Side-chain replacements in a nanobody against a minor tail protein

A glutamate on a strand of the minor tail protein stood out at this site, with a serine, a lysine and tyrosines of the starting nanobody converging on it. All structures and outcomes here were predicted by a model, and none was measured.

Target: MNFFRGDAPYALTVAYTVPASNTAIVTNIVAANPGTTAGSVTVRLGGVPILPTVGVAAQGVLTLEINQVLAEGEEIEVQGSGSTCALHISGVEVV

Starting nanobody: QVQLQESGGGLVQPGGSLRLSCAASGFTFSRYSMYWVRQAPEKGLEWVSTIKSYGNETYYKDSVKGRFTVSRDNAKNTLYLQMNSLKPEDAAQYYCAKNDGKHPYNFGSGFEYLYRGQGTQVTVSS

Backbone model:
Amino acid sequence: MNFFRGDAPYALTVAYTVPASNTAIVTNIVAANPGTTAGSVTVRLGGVPILPTVGVAAQGVLTLEINQVLAEGEEIEVQGSGSTCALHISGVEVV
Amino acid sequence: QVQLQESGGGLVQPGGSLRLSCAASGFTFSRYSMYWVRQAPEKGLEWVSTIKSYGNETYYKDSVKGRFTVSRDNAKNTLYLQMNSLKPEDAAQYYCAKNDGKHPYNFGSGFEYLYRGQGTQVTVSS
Repeated sequence: MNFFRGDAPYALTVAYTVPASNTAIVTNIVAANPGTTAGSVTVRLGGVPILPTVGVAAQGVLTLEINQVLAEGEEIEVQGSGSTCALHISGVEVV
Repeated sequence: QVQLQESGGGLVQPGGSLRLSCAASGFTFSRYSMYWVRQAPEKGLEWVSTIKSYGNETYYKDSVKGRFTVSRDNAKNTLYLQMNSLKPEDAAQYYCAKNDGKHPYNFGSGFEYLYRGQGTQVTVSS
């Protein structure tokens, strides 16, 4: 499923919160910078910055394939700075 | 079902203090970030403060920094807002809030999708 797709917002944004009695598994993160200058992205999973303001070069792409488990109430948080990057975060929600 | 009950509002003079409380039930309170939002008459909903479930991270709207303190007691399922040095512009209906899990939100937008209680009125007048 799609947990987040869009431009990384300049304010730290809660993109997704795991529903009650569910588990989420984040499997893929893509950050792409279509701009002419560097940008940066932050992704926090369960409050932990797995992408801690990571630079993405002009016209660059960052891809992670992961299996990060989120429990009920845990959040996916997203933020960008510098040149605006696109973020795609995908995975599975398990009941 | 999610239930949020705010209390502790009232009438104070400028420079006064109030402590708001929010009793929460129907969800595992300790796992969720919690929020204070407010609405003045004829104005939209405004974010005031956030307290995260992990690390006790707190965030404040710039106009309340240094005056307001958010806290939580996970053993009592209670959220608090200590409001000091109150100003006339702080007068509003105050709500505690929890997100719905499906809508993005941040400090600038998305607050209308939060689960909110009935609110408690804060009035500041001389």

Numbering runs sequentially along each chain, without an antibody scheme. That glutamate, target E75, hydrogen-bonded to binder S33, Y35 and Y54 and formed a salt bridge with K52. The binder's CDR1 loop also lay against target E72 and G73, while CDR3 met target A11, T13, V14 and T17. Each step altered the incumbent, the best binder so far.

Step 1, G108E in CDR3, improved predicted binding and became the incumbent. Neither residue touched the target steadily, so the effect was probably indirect. Elsewhere, binder Y32 gained a hydrogen bond to the target's A20 backbone, and binder F107 settled against target A11.

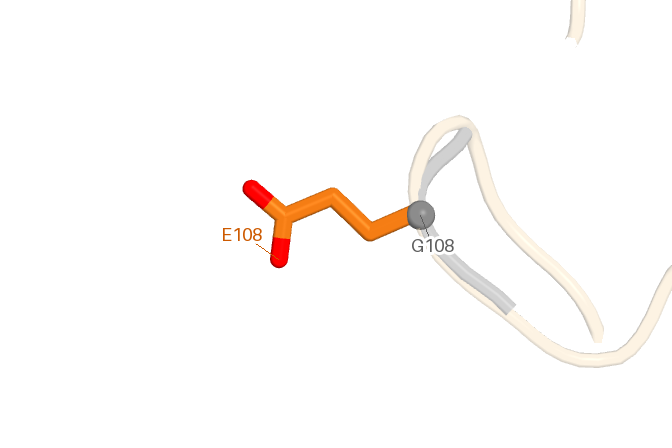
G108E, old side chain gray and new orange, with no target residue (blue in other close-ups) near enough to draw. Throughout, dashed lines are the polar contacts of just the one model drawn; the text follows the consensus of the predictions, so the two can differ.

Step 2, S33R in CDR1, ranked lower. Serine had hydrogen-bonded to target E75; arginine formed salt bridges with E75 and E77 and reached V14. CDR3 gained contacts too, but binder K52 lost its bridge to E75 and binder Y54 left target G46 and G47, losses that may have outweighed the gains.

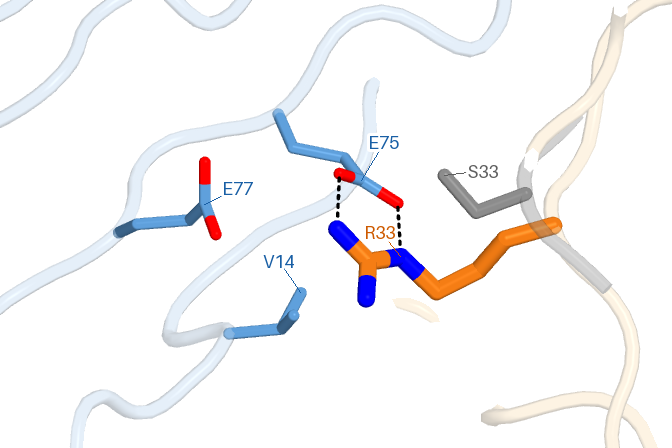
S33R with target V14, E75 and E77.

Step 3 combined R31T, Y32P and S33F and came out far behind in the prediction. The original CDR1 residues had engaged target T17, A20, E72, G73 and E75. The variant could not be placed reliably, and no single replacement could be blamed.

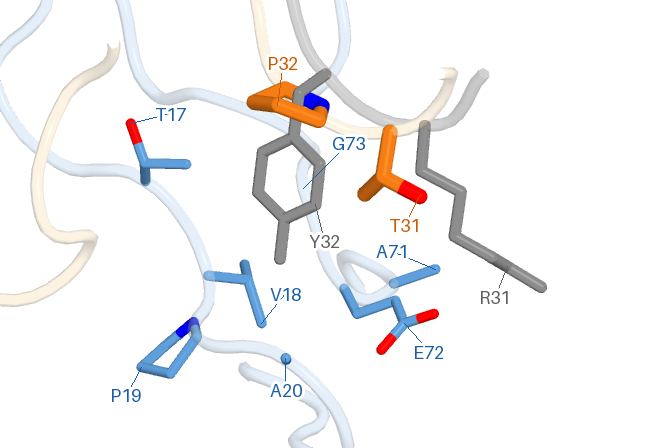
Y32P and R31T with target T17, A20, E72 and G73.

With Y32K, S33R and G101I, step 4 sharply reduced predicted binding. No dependable binding geometry emerged. Removing the ring that lay on target T17, E72 and G73 may have contributed, as may adding bulk where CDR3's glycine had skimmed target Y16 and T17.

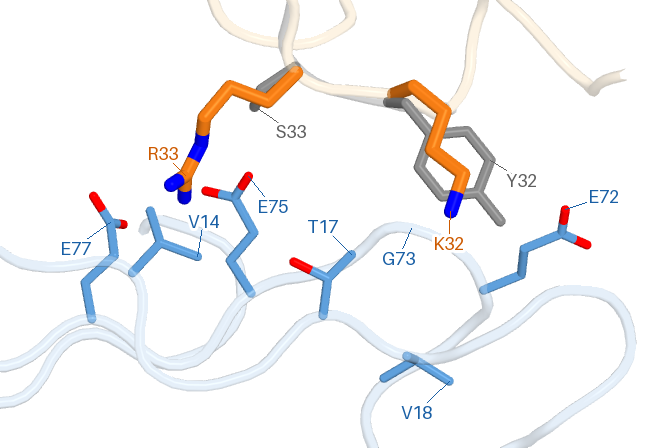
Y32K and S33R laid onto the earlier pose, with target T17, E72, E75 and E77.

Step 5 made N99D, G101A and Y105I in CDR3; predicted binding was essentially unchanged, and the incumbent stayed. Aspartate kept the hydrogen bond to target T17 but brought negative charge near E75. Alanine found no steady contact, and isoleucine kept the backbone bond to target V14 without tyrosine's packing. Opposing effects may have cancelled.

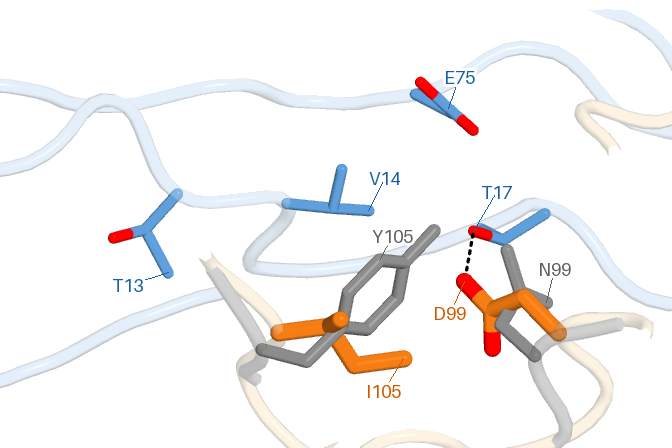
Y105I and N99D with target T13, V14, T17 and E75.

Y32L, in step 6, was predicted to diminish binding. Tyrosine had rested on target T17, E72 and G73 while hydrogen-bonding to E72 and the A20 backbone. Leucine, shorter and without a hydroxyl, retained only G73, and a new bond from binder T28 to E72 apparently did not compensate.

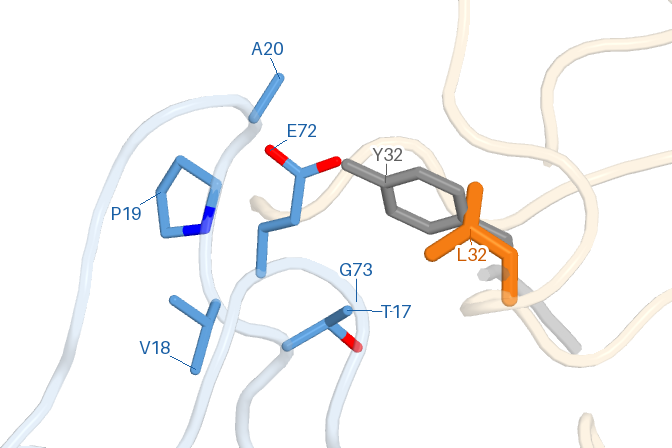
Y32L with target T17, A20, E72 and G73.

Step 7, K52R in CDR2, ranked lower. Arginine preserved the salt bridges to target E75 and E77, and binder Y105 gained a hydrogen bond to E75. However, the larger cation sat close to target R44, suggesting a cost from repulsion.

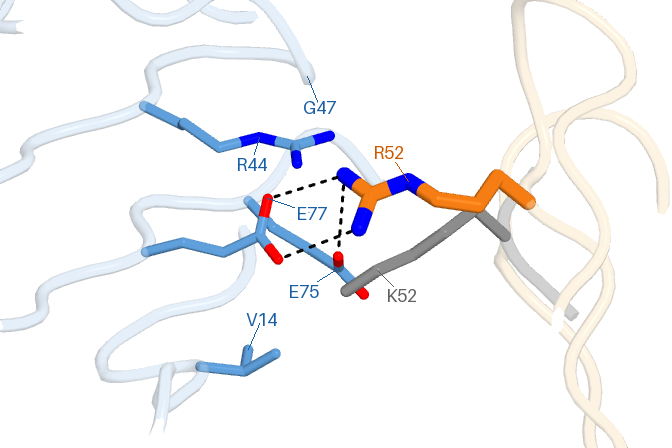
K52R with target R44, E75 and E77.

Step 8 joined R31L, S33R and Y105T and came out ahead in the prediction, so all three were carried forward. Leucine lay against target E72 as arginine had, and threonine kept the backbone bond to target V14. Binder R33 bridged target E75 and E77 and leaned on V14, while binder G101 gained a backbone bond to target T17 and binder P104 met target F4. Binder K52 and Y54 suffered the same losses as in step 2, with K52 now near target R44. Since S33R alone had ranked lower, one or both companions presumably made the difference.

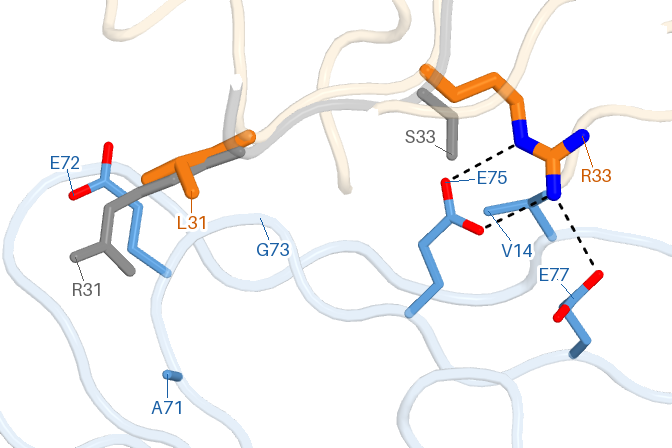
S33R and R31L with target V14, E72, E75 and E77.

In step 9, T105I was predicted to boost binding and gave the new incumbent. The backbone bond to target V14 persisted, so the contacts did not explain the gain. Both residues branch at the beta carbon, which suits strand pairing; isoleucine's greater hydrophobicity may have helped.

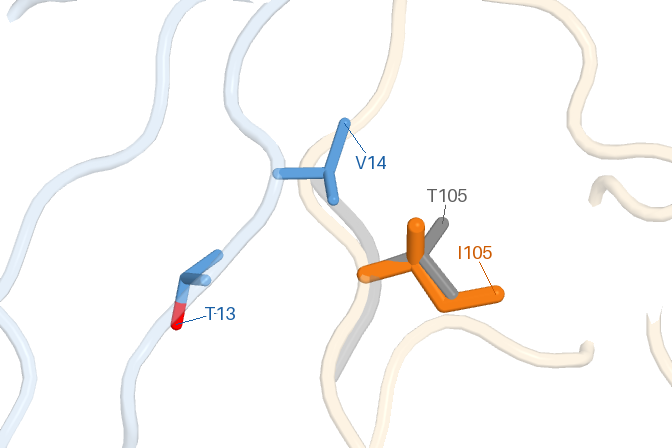
T105I with target T13 and V14.

Step 10, R33L, reduced predicted binding. Leucine still touched target E75 but lost V14 and had no charge to pair with E75 and E77. Binder K52 regained its E75 bridge and binder E108 reached target Y10, apparently too little in exchange.

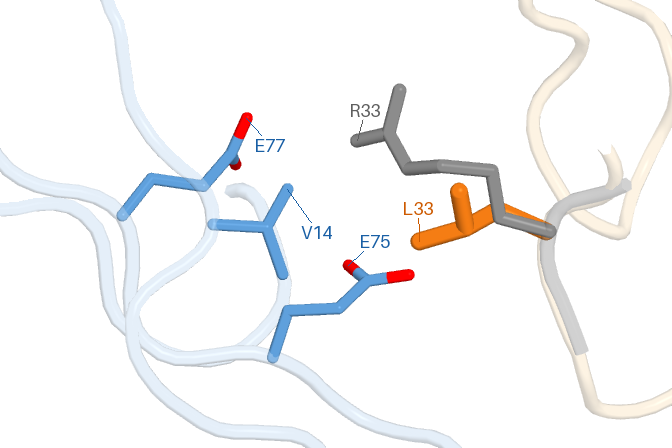
R33L with target V14, E75 and E77.

Step 11, combining L31R, H103Y and I105Y, ranked far lower. The binder shifted, and its R31 only grazed the region around target E72. Binder Y103 moved against target V14, while Y105 exchanged the backbone bond there for contact with target F4. Binder R33 left V14 and P104 left F4. The cost could not be assigned to one replacement.

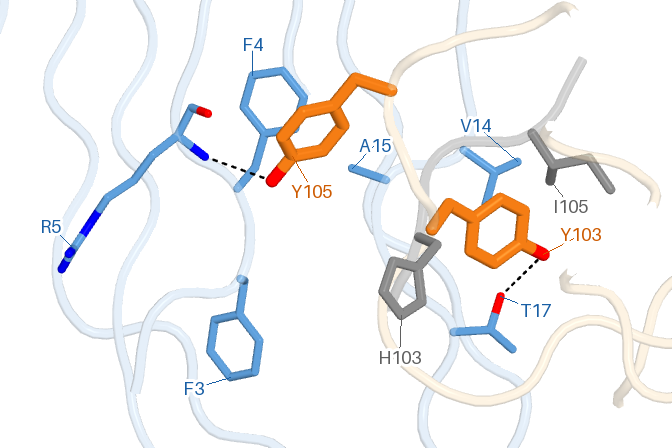
I105Y and H103Y with target F4, V14 and A15, the old binder laid onto the new pose.

Y32W put step 12 behind in the prediction. Tryptophan kept contact with target T17 but lost tyrosine's hold on A20, E72 and G73. Taken with Y32L, this suggested that the site suited tyrosine's particular size and hydroxyl.

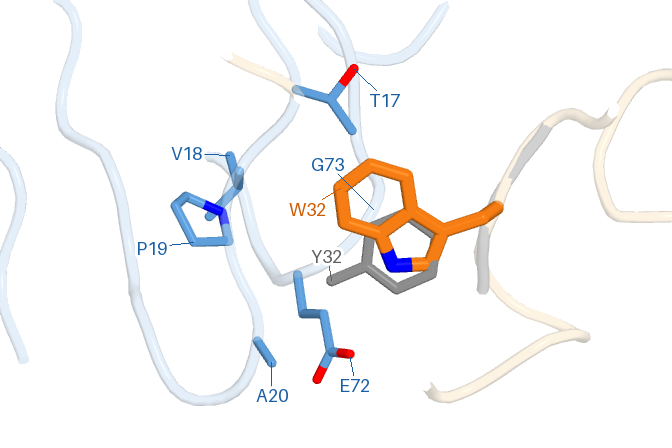
Y32W with target T17, A20, E72 and G73.

Step 13, N99L in CDR3, was predicted to diminish binding greatly. Leucine traded the hydrogen bond to target T17 for nonpolar contact with V14. Aspartate had kept that bond in step 5 and been tolerated in combination, which pointed to a need for a polar partner.

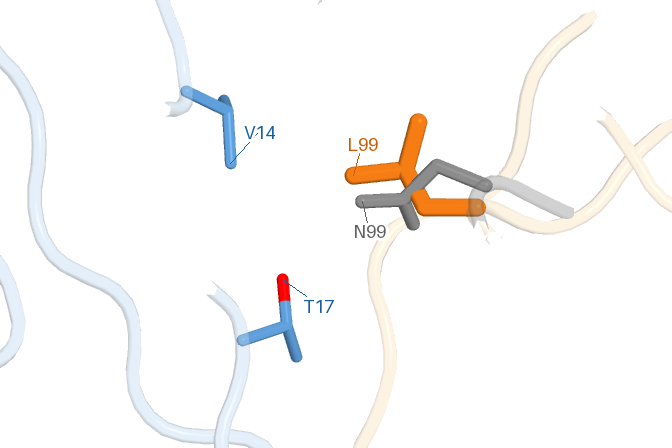
N99L with target V14 and T17.

Step 14, R33K, ranked far lower. The charge was conserved, yet the complex could no longer be modelled with confidence. Arginine's broad guanidinium may span target E75 and E77 better than lysine's amine, though this did not explain why leucine had cost less.

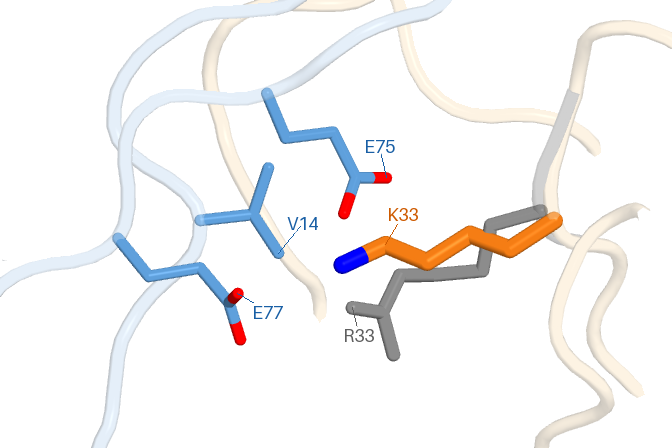
R33K laid onto the earlier pose, with target V14, E75 and E77.

After L31R, P104A and F111V in step 15, predicted binding was much reduced. Arginine still lay against target E72, and binder position 111 had no steady contact either way. Alanine lost proline's contact with target F4, the clearest change, although its effect was not isolated.

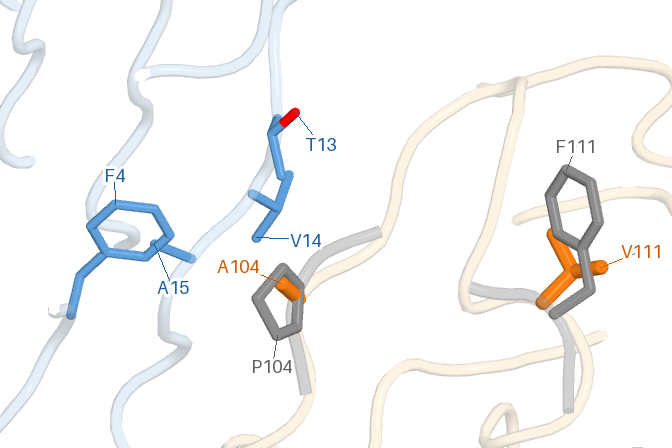
P104A and F111V with target F4, T13, V14 and A15.

Step 16, L31T, came out far behind in the prediction. Leucine's packing against target E72 gave way to a hydrogen bond with that residue's backbone. Binder T28 and Y32 gained bonds too, but Y32 lost its bond to E72, and R33 and P104 parted from target V14 and F4, respectively. The new polar contacts seemed to cost fit across the interface.

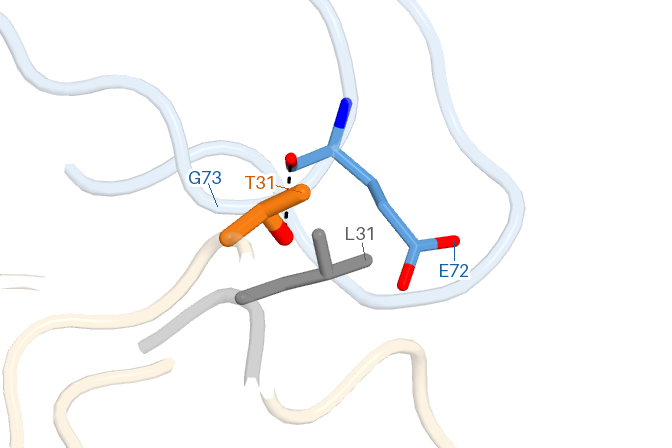
L31T with target E72 and G73.

Step 17, I105L, ranked lower. The backbone bond to target V14 survived, leaving no explanation in the contacts. Leucine is similarly hydrophobic but branches farther from the backbone, so shape probably mattered as well.

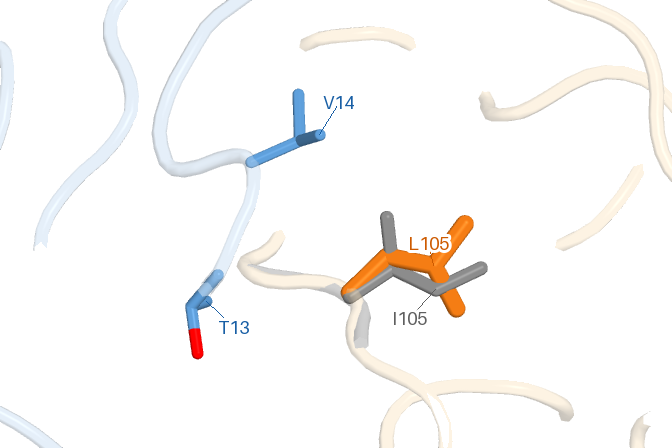
I105L with target T13 and V14.

Step 18 brought together L31K, K102F and N106T and strongly reduced predicted binding. Lysine merely brushed target E72 and G73, and binder position 102 remained peripheral. Threonine touched target T13 but lost asparagine's hydrogen bond there and its contact with A11. Either loop could have been responsible.

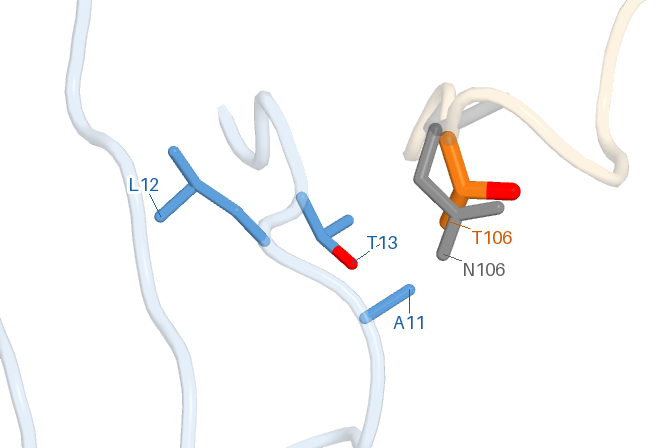
N106T with target A11, L12 and T13.

The best design was the incumbent from step 9, carrying R31L, S33R, Y105I and G108E. It ranked far higher than the start, with a confidently predicted interface.

Final nanobody: QVQLQESGGGLVQPGGSLRLSCAASGFTFSLYRMYWVRQAPEKGLEWVSTIKSYGNETYYKDSVKGRFTVSRDNAKNTLYLQMNSLKPEDAAQYYCAKNDGKHPINFESGFEYLYRGQGTQVTVSS

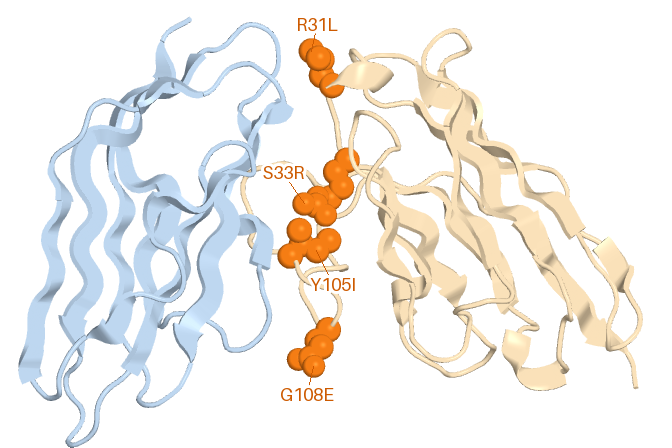
The final complex, target pale blue and binder pale orange, with side chains that differ from the start as orange spheres.

In the binder's CDR1, the predictions favored leucine at 31 against target E72, and tyrosine at 32 to pack and hydrogen-bond among target T17, A20, E72 and G73. Arginine at 33 suited target E75 and E77, but came out ahead only alongside the replacements at 31 and 105. In CDR3, they favored a hydrogen-bonding side chain at 99 for target T17, isoleucine at 105 with its backbone paired to target V14, and glutamate over glycine at 108. Binder G101, P104, N106 and F107 completed the interface, though none was varied alone.

The predictions disfavored threonine at binder position 31, leucine or tryptophan at 32, and leucine at 33 or 99. They also cautioned against trusting similar chemistry, since R33K, I105L and K52R, the last beside target R44, all ranked lower.